# A helical minibinder on a GIY-YIG nuclease

The starting design was a 76-residue minibinder that set two helices against a GIY-YIG nuclease family protein from an unclassified Phenylobacterium.

Target sequence: MEKTRRRDLVRDYKEIRSRPGVYSLTCEATGETWVGSSRAIGTQVNNIMFSLRHGSHRNRALQHAWTTHGEAGVVYAIVEALDDEEMTGIGRETWLKERLRHWMQILQAKPAIA

Starting binder: SNELKILSGEFQIDLTVIQILIRRIRGKVRQLKENGDSEELKKQIESLLKILEEYIKSAEIISKNLIKEAKKELKQ

Computed backbone of the complex, before any changes:
Amino acid sequence: MEKTRRRDLVRDYKEIRSRPGVYSLTCEATGETWVGSSRAIGTQVNNIMFSLRHGSHRNRALQHAWTTHGEAGVVYAIVEALDDEEMTGIGRETWLKERLRHWMQILQAKPAIA
Amino acid sequence: SNELKILSGEFQIDLTVIQILIRRIRGKVRQLKENGDSEELKKQIESLLKILEEYIKSAEIISKNLIKEAKKELKQ
Repeated sequence: MEKTRRRDLVRDYKEIRSRPGVYSLTCEATGETWVGSSRAIGTQVNNIMFSLRHGSHRNRALQHAWTTHGEAGVVYAIVEALDDEEMTGIGRETWLKERLRHWMQILQAKPAIA
Repeated sequence: SNELKILSGEFQIDLTVIQILIRRIRGKVRQLKENGDSEELKKQIESLLKILEEYIKSAEIISKNLIKEAKKELKQ
């Protein structure tokens, strides 16, 4: 029972991380917020953090926030993940674009990808 | 149940948005204290507060519905 329950929790976590969705990055010190979309929101954070750690992120405002306030000063969050596993191709890309625009407007945020 | 899953997802989104809005508002209040009076910054804070109030209300409604649905499933 315990092994089965632990496997279910790990699978659920991996499934959320592999889903398309919308993410945010917020600078704690200034409140500046960026929003982006990804086909795999759980792994997107690794790509962003790698570029920020190496000073190579193309969004200069985001890189500046990171350099000034450090890794702990920039918070990553998953805003919305696509729940419909049957949604594919063009439908999925359209959903991502619409939800990205939606959350940028609600949160009054800038795009994460310049 | 499907209903609990849907409500849980909606609640999770609301909580995440509330946290982001709080972080944005705190950052802007900090800037207001450092830079002195700024009518534009005050308007931005007020706009974010209105959105925050809407999401707090939404989260409250969803949480009540979650509790109601959980109680239904306990009776089954």

On binder helix 1, Ile13, Val17, Ile20 and Leu21 covered a hydrophobic patch formed by target Trp103 and Leu107, while Arg23, Arg24 and Arg30 reached the target loop and strand spanning Glu28 to Thr33. Helix 2 lay against target Trp103, Ile106 and Gln108.

All structures and outcomes here were computed, not measured in a laboratory. Each mutant was compared with its parent, the best design up to that point.

## The hydrophobic patch and the neighboring loop

I20E+G27P changed Ile20, which rested on target Leu107, and Gly27, which grazed the target loop from Glu28 to Gly31. The calculation strongly disfavored this mutant and gave it no reliable pose. Either edit could have been responsible, since burying a carboxylate is costly and proline disrupts a helix.

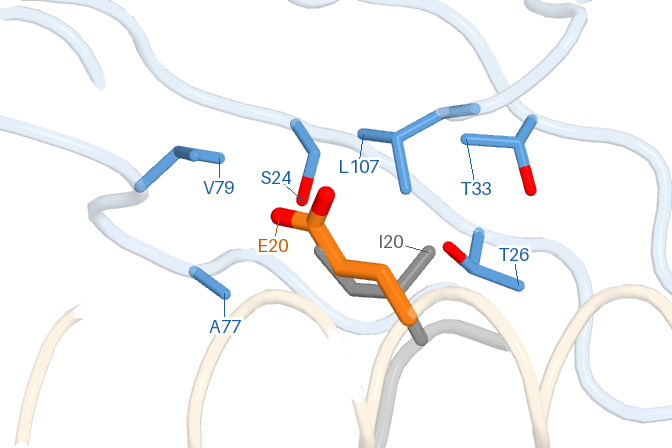
I20E is overlaid on the parent's pose, with the old side chain gray, the new one orange, and target residues, including Ala77, Val79 and Leu107, blue. In every panel, a dashed line is a polar contact in that particular model; the description keeps to bonds found in a majority of the models.

T16I+I20W+R24T+L48W altered Ile20 again, along with Thr16, near target Ala77 to Val79, and Leu48, against target Gln108. It also replaced Arg24, which hydrogen-bonded to target Thr33 and the backbone of Gly31, Leu107 and Gln108. The mutant was predicted to bind far worse, and its placement was uncertain. Two tryptophans may have been too bulky for the interface.

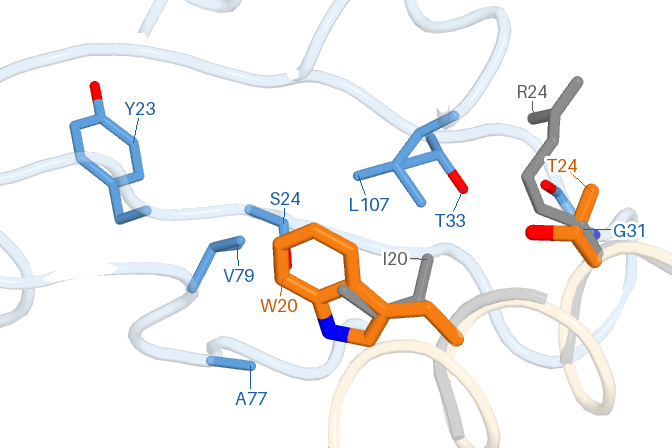
I20W and R24T are overlaid on the parent's pose near target Gly31, Thr33, Ala77 and Leu107.

In I13H+G27Q, the edits fell on Ile13, which lay against target Glu80 and Trp103, and on the glycine facing the loop. The pair was computed to be highly unfavorable. His13 kept contact with target Trp103 and bonded to the Val79 backbone, and Gln27 met target Thr30 to Glu32. However, the hydrogen bonds from Arg24 to target Thr33 and from Ser47 to target Gln108 disappeared, suggesting that the new contacts disturbed the binder's seating.

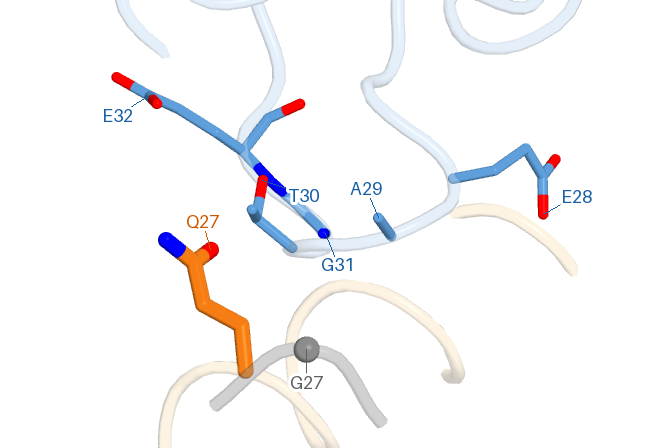
G27Q is shown beside target Glu28 to Glu32.

I20Y+L21I+R24Q+L48H replaced both aliphatic residues on target Leu107, the arginine bonded to target Thr33 and the leucine on target Gln108. Predicted binding was much worse. With no dependable pose, the cause remained unclear, although a tyrosine might have crowded the space Ile20 had filled.

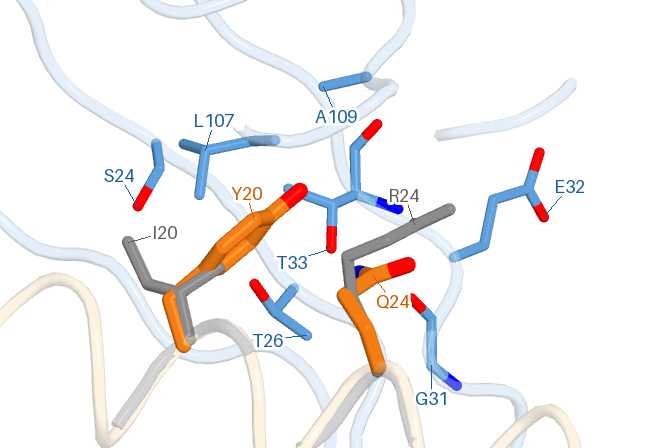
I20Y and R24Q are superimposed on the parent's pose near target Thr26, Thr33 and Leu107.

R23H+R24Y+Q31T+Y55I exchanged Arg24 together with Arg23, which formed a salt bridge with target Glu28 and leaned on Thr26 and Val75. Binder Gln31 had skimmed target Thr30, and Tyr55 had covered target Trp103 and Ile106. This combination was heavily disfavored by the calculation. No trustworthy complex emerged, so contacts could not apportion the loss.

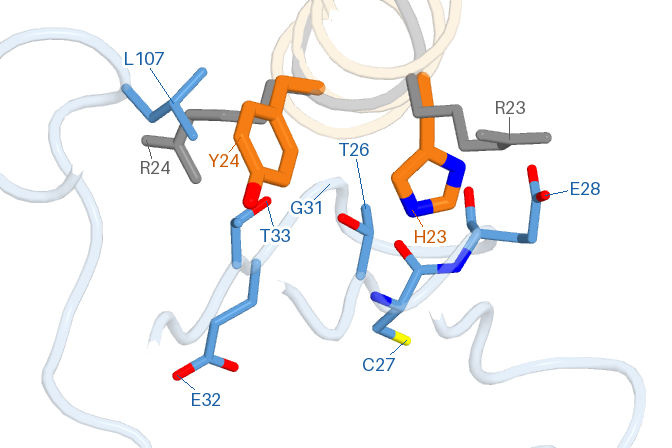
R24Y and R23H are overlaid on the parent's pose near target Thr26, Glu28 and Thr33.

I13M+V17L lengthened the two helix 1 side chains that touched target Trp103. The mutant was predicted to bind far worse and could not be placed with confidence. Both replacements were hydrophobic, so shape probably mattered here as well as nonpolar character.

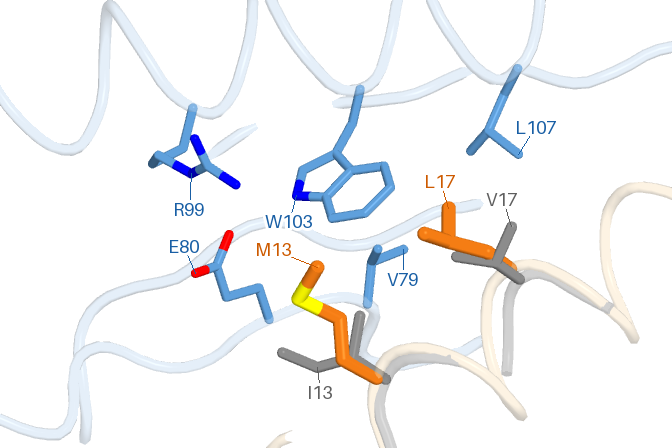
I13M and V17L are laid onto the parent's pose near target Glu80, Trp103 and Leu107.

I13Y+I20V enlarged the residue on target Glu80 and Trp103 and shortened one on target Leu107. The calculation strongly disfavored it. The binder shifted: Val20 still reached Leu107 and Tyr13 still met Glu80, but both Tyr13 and Tyr55 were out of contact with Trp103. Binder Lys28 and Gln44 replaced Ser47 in bonding to target Gln108, and Arg24 lost its bond to target Thr33. Uncovering the tryptophan plausibly contributed.

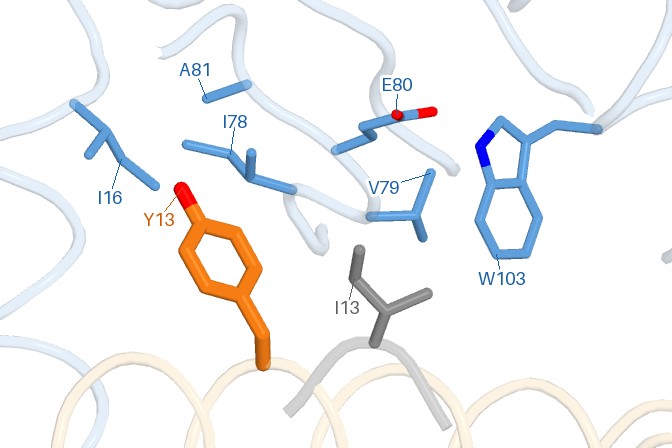
I13Y is shown with target Val79, Glu80 and Trp103.

L21V+G27F trimmed a leucine resting on target Leu107 and put a ring where glycine had skirted the target loop. These edits were computed to be very unfavorable, and no pose was well defined. Lost packing, crowding at the loop, or both could account for this.

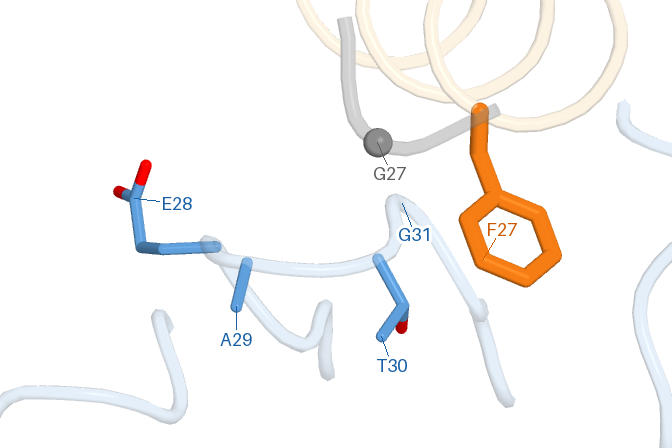
G27F is shown beside target Glu28, Ala29, Thr30 and Gly31.

I13W+I20S replaced the isoleucines on target Trp103 and Leu107, respectively. Predicted binding fell sharply, leaving no credible pose. Serine would offer little hydrophobic surface, and tryptophan may have been too large for position 13.

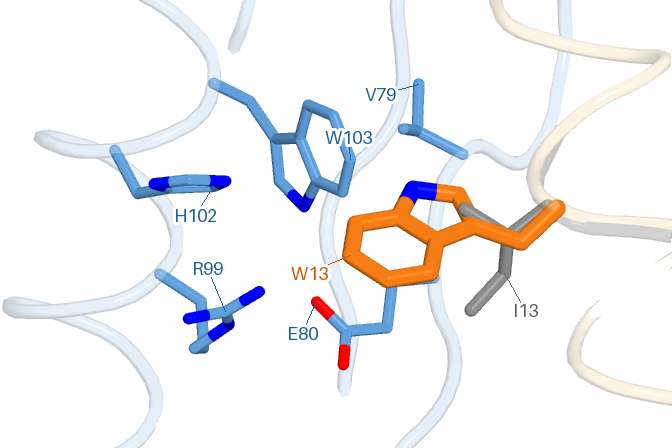
I13W is overlaid on the parent's pose near target Glu80, Arg99 and Trp103.

## Around target Thr33, Asp83 and Glu28

G9Q+R24T changed Gly9, which had no persistent target contact, and the arginine that bonded to target Thr33 and nearby backbone. The calculation strongly favored this mutant, and it became the parent. Thr24 kept a hydrogen bond to Thr33 and rested on target Gly31, while Gln9 only brushed target Asp83. Elsewhere, binder Lys5 gained a salt bridge to Asp83, Ile20 reached target Ala77, and Lys28 met Gly31.

A shorter residue at 24 may have let the helix settle, and replacing glycine may have stiffened it. Neither edit was isolated, and R24T had already appeared in a disfavored combination.

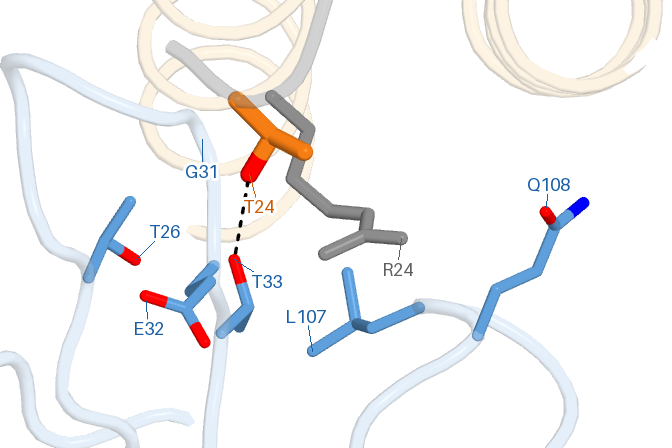
R24T is shown with target Gly31, Thr33, Leu107 and Gln108.

I6R+T24Q+Y55M+S58E replaced the new threonine, the tyrosine that had covered target Trp103 and Ile106, and two residues without lasting target contacts. It was predicted to bind better, and all four edits were carried forward. Gln24 lay against target Thr33 and hydrogen-bonded to both it and the Leu107 backbone. Met55 only grazed target Ile106, and Arg6 and Glu58 found no steady partner.

Binder Ile51 took over from Leu48 against target Gln108, and Arg23 stopped packing against target Glu28 but kept the salt bridge. Glutamine's longer reach was a plausible source of the gain, though the other edits may have shared in it.

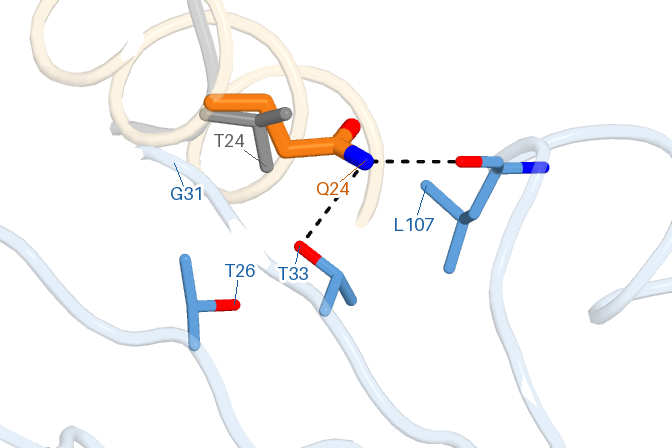
T24Q is shown with target Thr26, Gly31, Thr33 and Leu107.

R23A+R30A+Q31M+M55I removed that salt bridge and Arg23's contact with target Val75. In this parent, Arg30 rested on target Ala29, Gln31 lay on target Thr30, and Met55 skimmed target Ile106. Predicted binding was essentially unchanged, and the parent was kept. The alanines made only glancing contacts, while Met31 and Ile55 sat much as their predecessors had. The arginines appeared dispensable, perhaps because water weakens exposed charge pairs and alanine supports a helix.

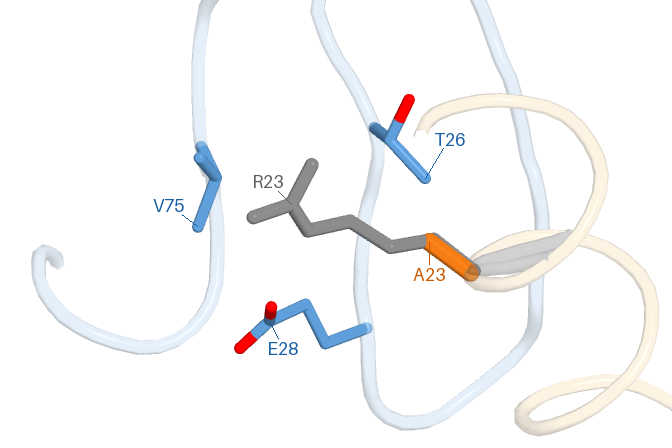
R23A is shown with target Thr26, Glu28 and Val75.

## Along the contact face of helix 1

I13M+Q24S+G27H+I51V altered Ile13 on target Glu80 and Trp103, Gln24 between target Thr33 and Leu107, Gly27 by the loop, and Ile51 on target Ile106 and Gln108. The set was computed to be highly unfavorable. Met13 traded Trp103 for target Val79, Ser24 lost the glutamine's hydrogen bonds, and Val51 kept only Ile106. New contacts, including a bond from His27 to the target Thr30 backbone, apparently did not compensate.

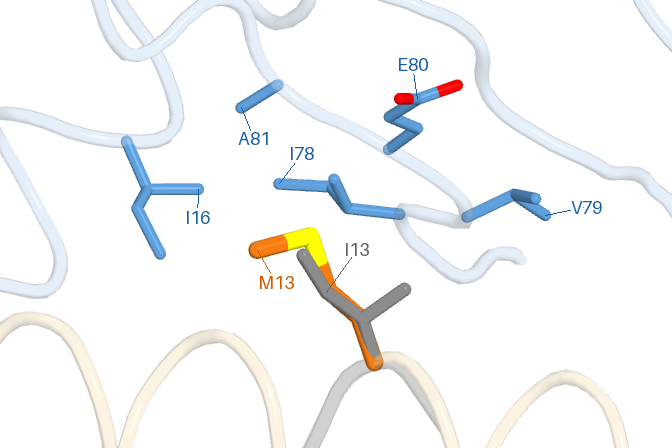
I13M is shown near target Val79 and Glu80, with the parent laid onto the mutant's pose.

V17F+R23I+G27S+L48W changed the valine on target Trp103, the arginine paired with target Glu28, the loop-facing glycine, and Leu48, now only lightly touching target Leu107 and Gln108. The mutant was predicted to bind far worse and had no reliable placement. Because loss of Arg23 had been tolerated before, added bulk at the other sites seemed the likelier cause.

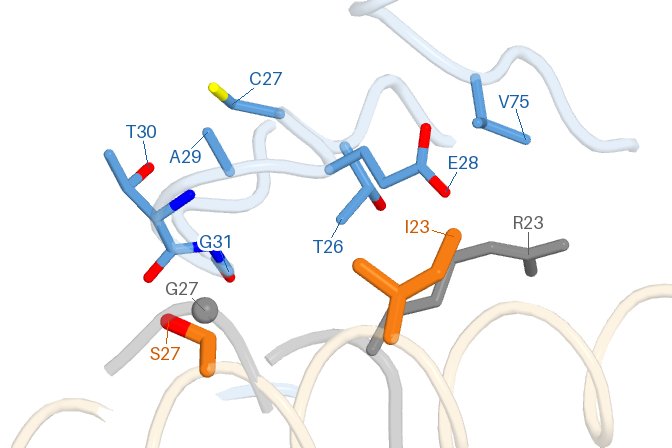
R23I and G27S are shown with target Thr26 to Gly31 and Val75.

Q9K+Q24R+G27A+I51L replaced Gln9, which in this parent hydrogen-bonded to target Asp83, along with the bridging Gln24, the loop-facing Gly27 and Ile51 on target Ile106 and Gln108. The calculation disfavored it by a wide margin. Lys9 formed a salt bridge with Asp83, Arg24 bonded to the target backbone at Gly31 and Leu107, and Ala27 met target Thr30. Yet binder Leu21, Lys28, Gln31 and Leu51 lost their packing against target Leu107, Gly31, Thr30 and Gln108, respectively. Larger residues at 24 and 27 may have propped the helix away.

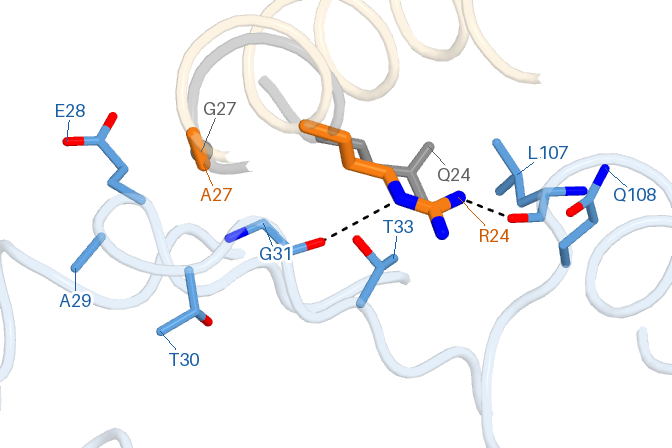
Q24R and G27A are shown with target Thr30, Gly31, Thr33 and Leu107.

Q9N+I13T shortened the glutamine on target Asp83 and the isoleucine on target Glu80 and Trp103. The pair was computed to be about neutral and was not carried forward. Asn9 retained a hydrogen bond to Asp83, while Thr13 touched Trp103 and bonded to the target Val79 backbone. Threonine's compact, beta-branched shape probably let it stand in for isoleucine.

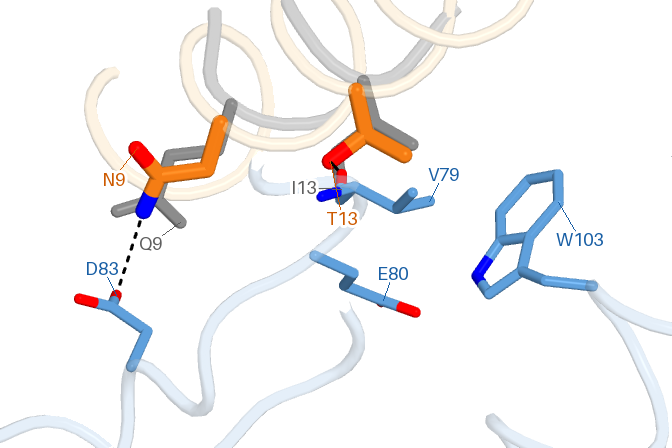
I13T and Q9N are shown with target Val79, Glu80, Asp83 and Trp103.

## The interface as a whole

The best design carried I6R+G9Q+R24Q+Y55M+S58E relative to the start. It was predicted to bind far better than the starting design, and its interface was modelled with confidence.

Final binder: SNELKRLSQEFQIDLTVIQILIRQIRGKVRQLKENGDSEELKKQIESLLKILEEMIKEAEIISKNLIKEAKKELKQ

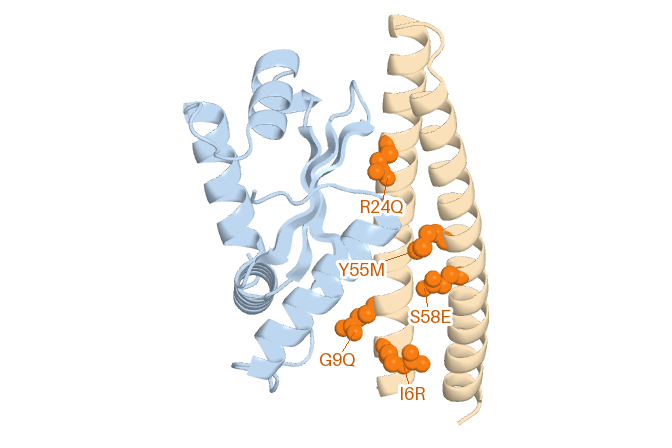
The final complex is shown with the target pale blue, the binder pale orange, and side chains that differ from the start as orange spheres.

The predictions favored a closely fitted aliphatic face: binder Ile13 and Val17 on target Trp103, Ile20 and Leu21 on target Leu107, and Ile51 on target Ile106 and Gln108. Threonine was tolerated at 13. Around this face, they favored a neutral, hydrogen-bonding side chain at 24 able to reach target Thr33, with glutamine in the best design, and an amide at 9 joining Lys5 at target Asp83. Binder Ser47 bonded to target Gln108, while Lys28 and Gln31 lay against the target loop. Positions 23, 30, 31 and 55 could accept some other side chains.

The predictions argued against larger residues at binder positions 13, 17 and 48, and against replacing Ile20, Leu21, Ile51 or the loop-facing Gly27. Every mutant with such an edit was strongly disfavored, although none of these edits was tested alone. Added hydrogen bonds or salt bridges did not rescue predicted binding when packing on target Trp103 or Leu107 was lost.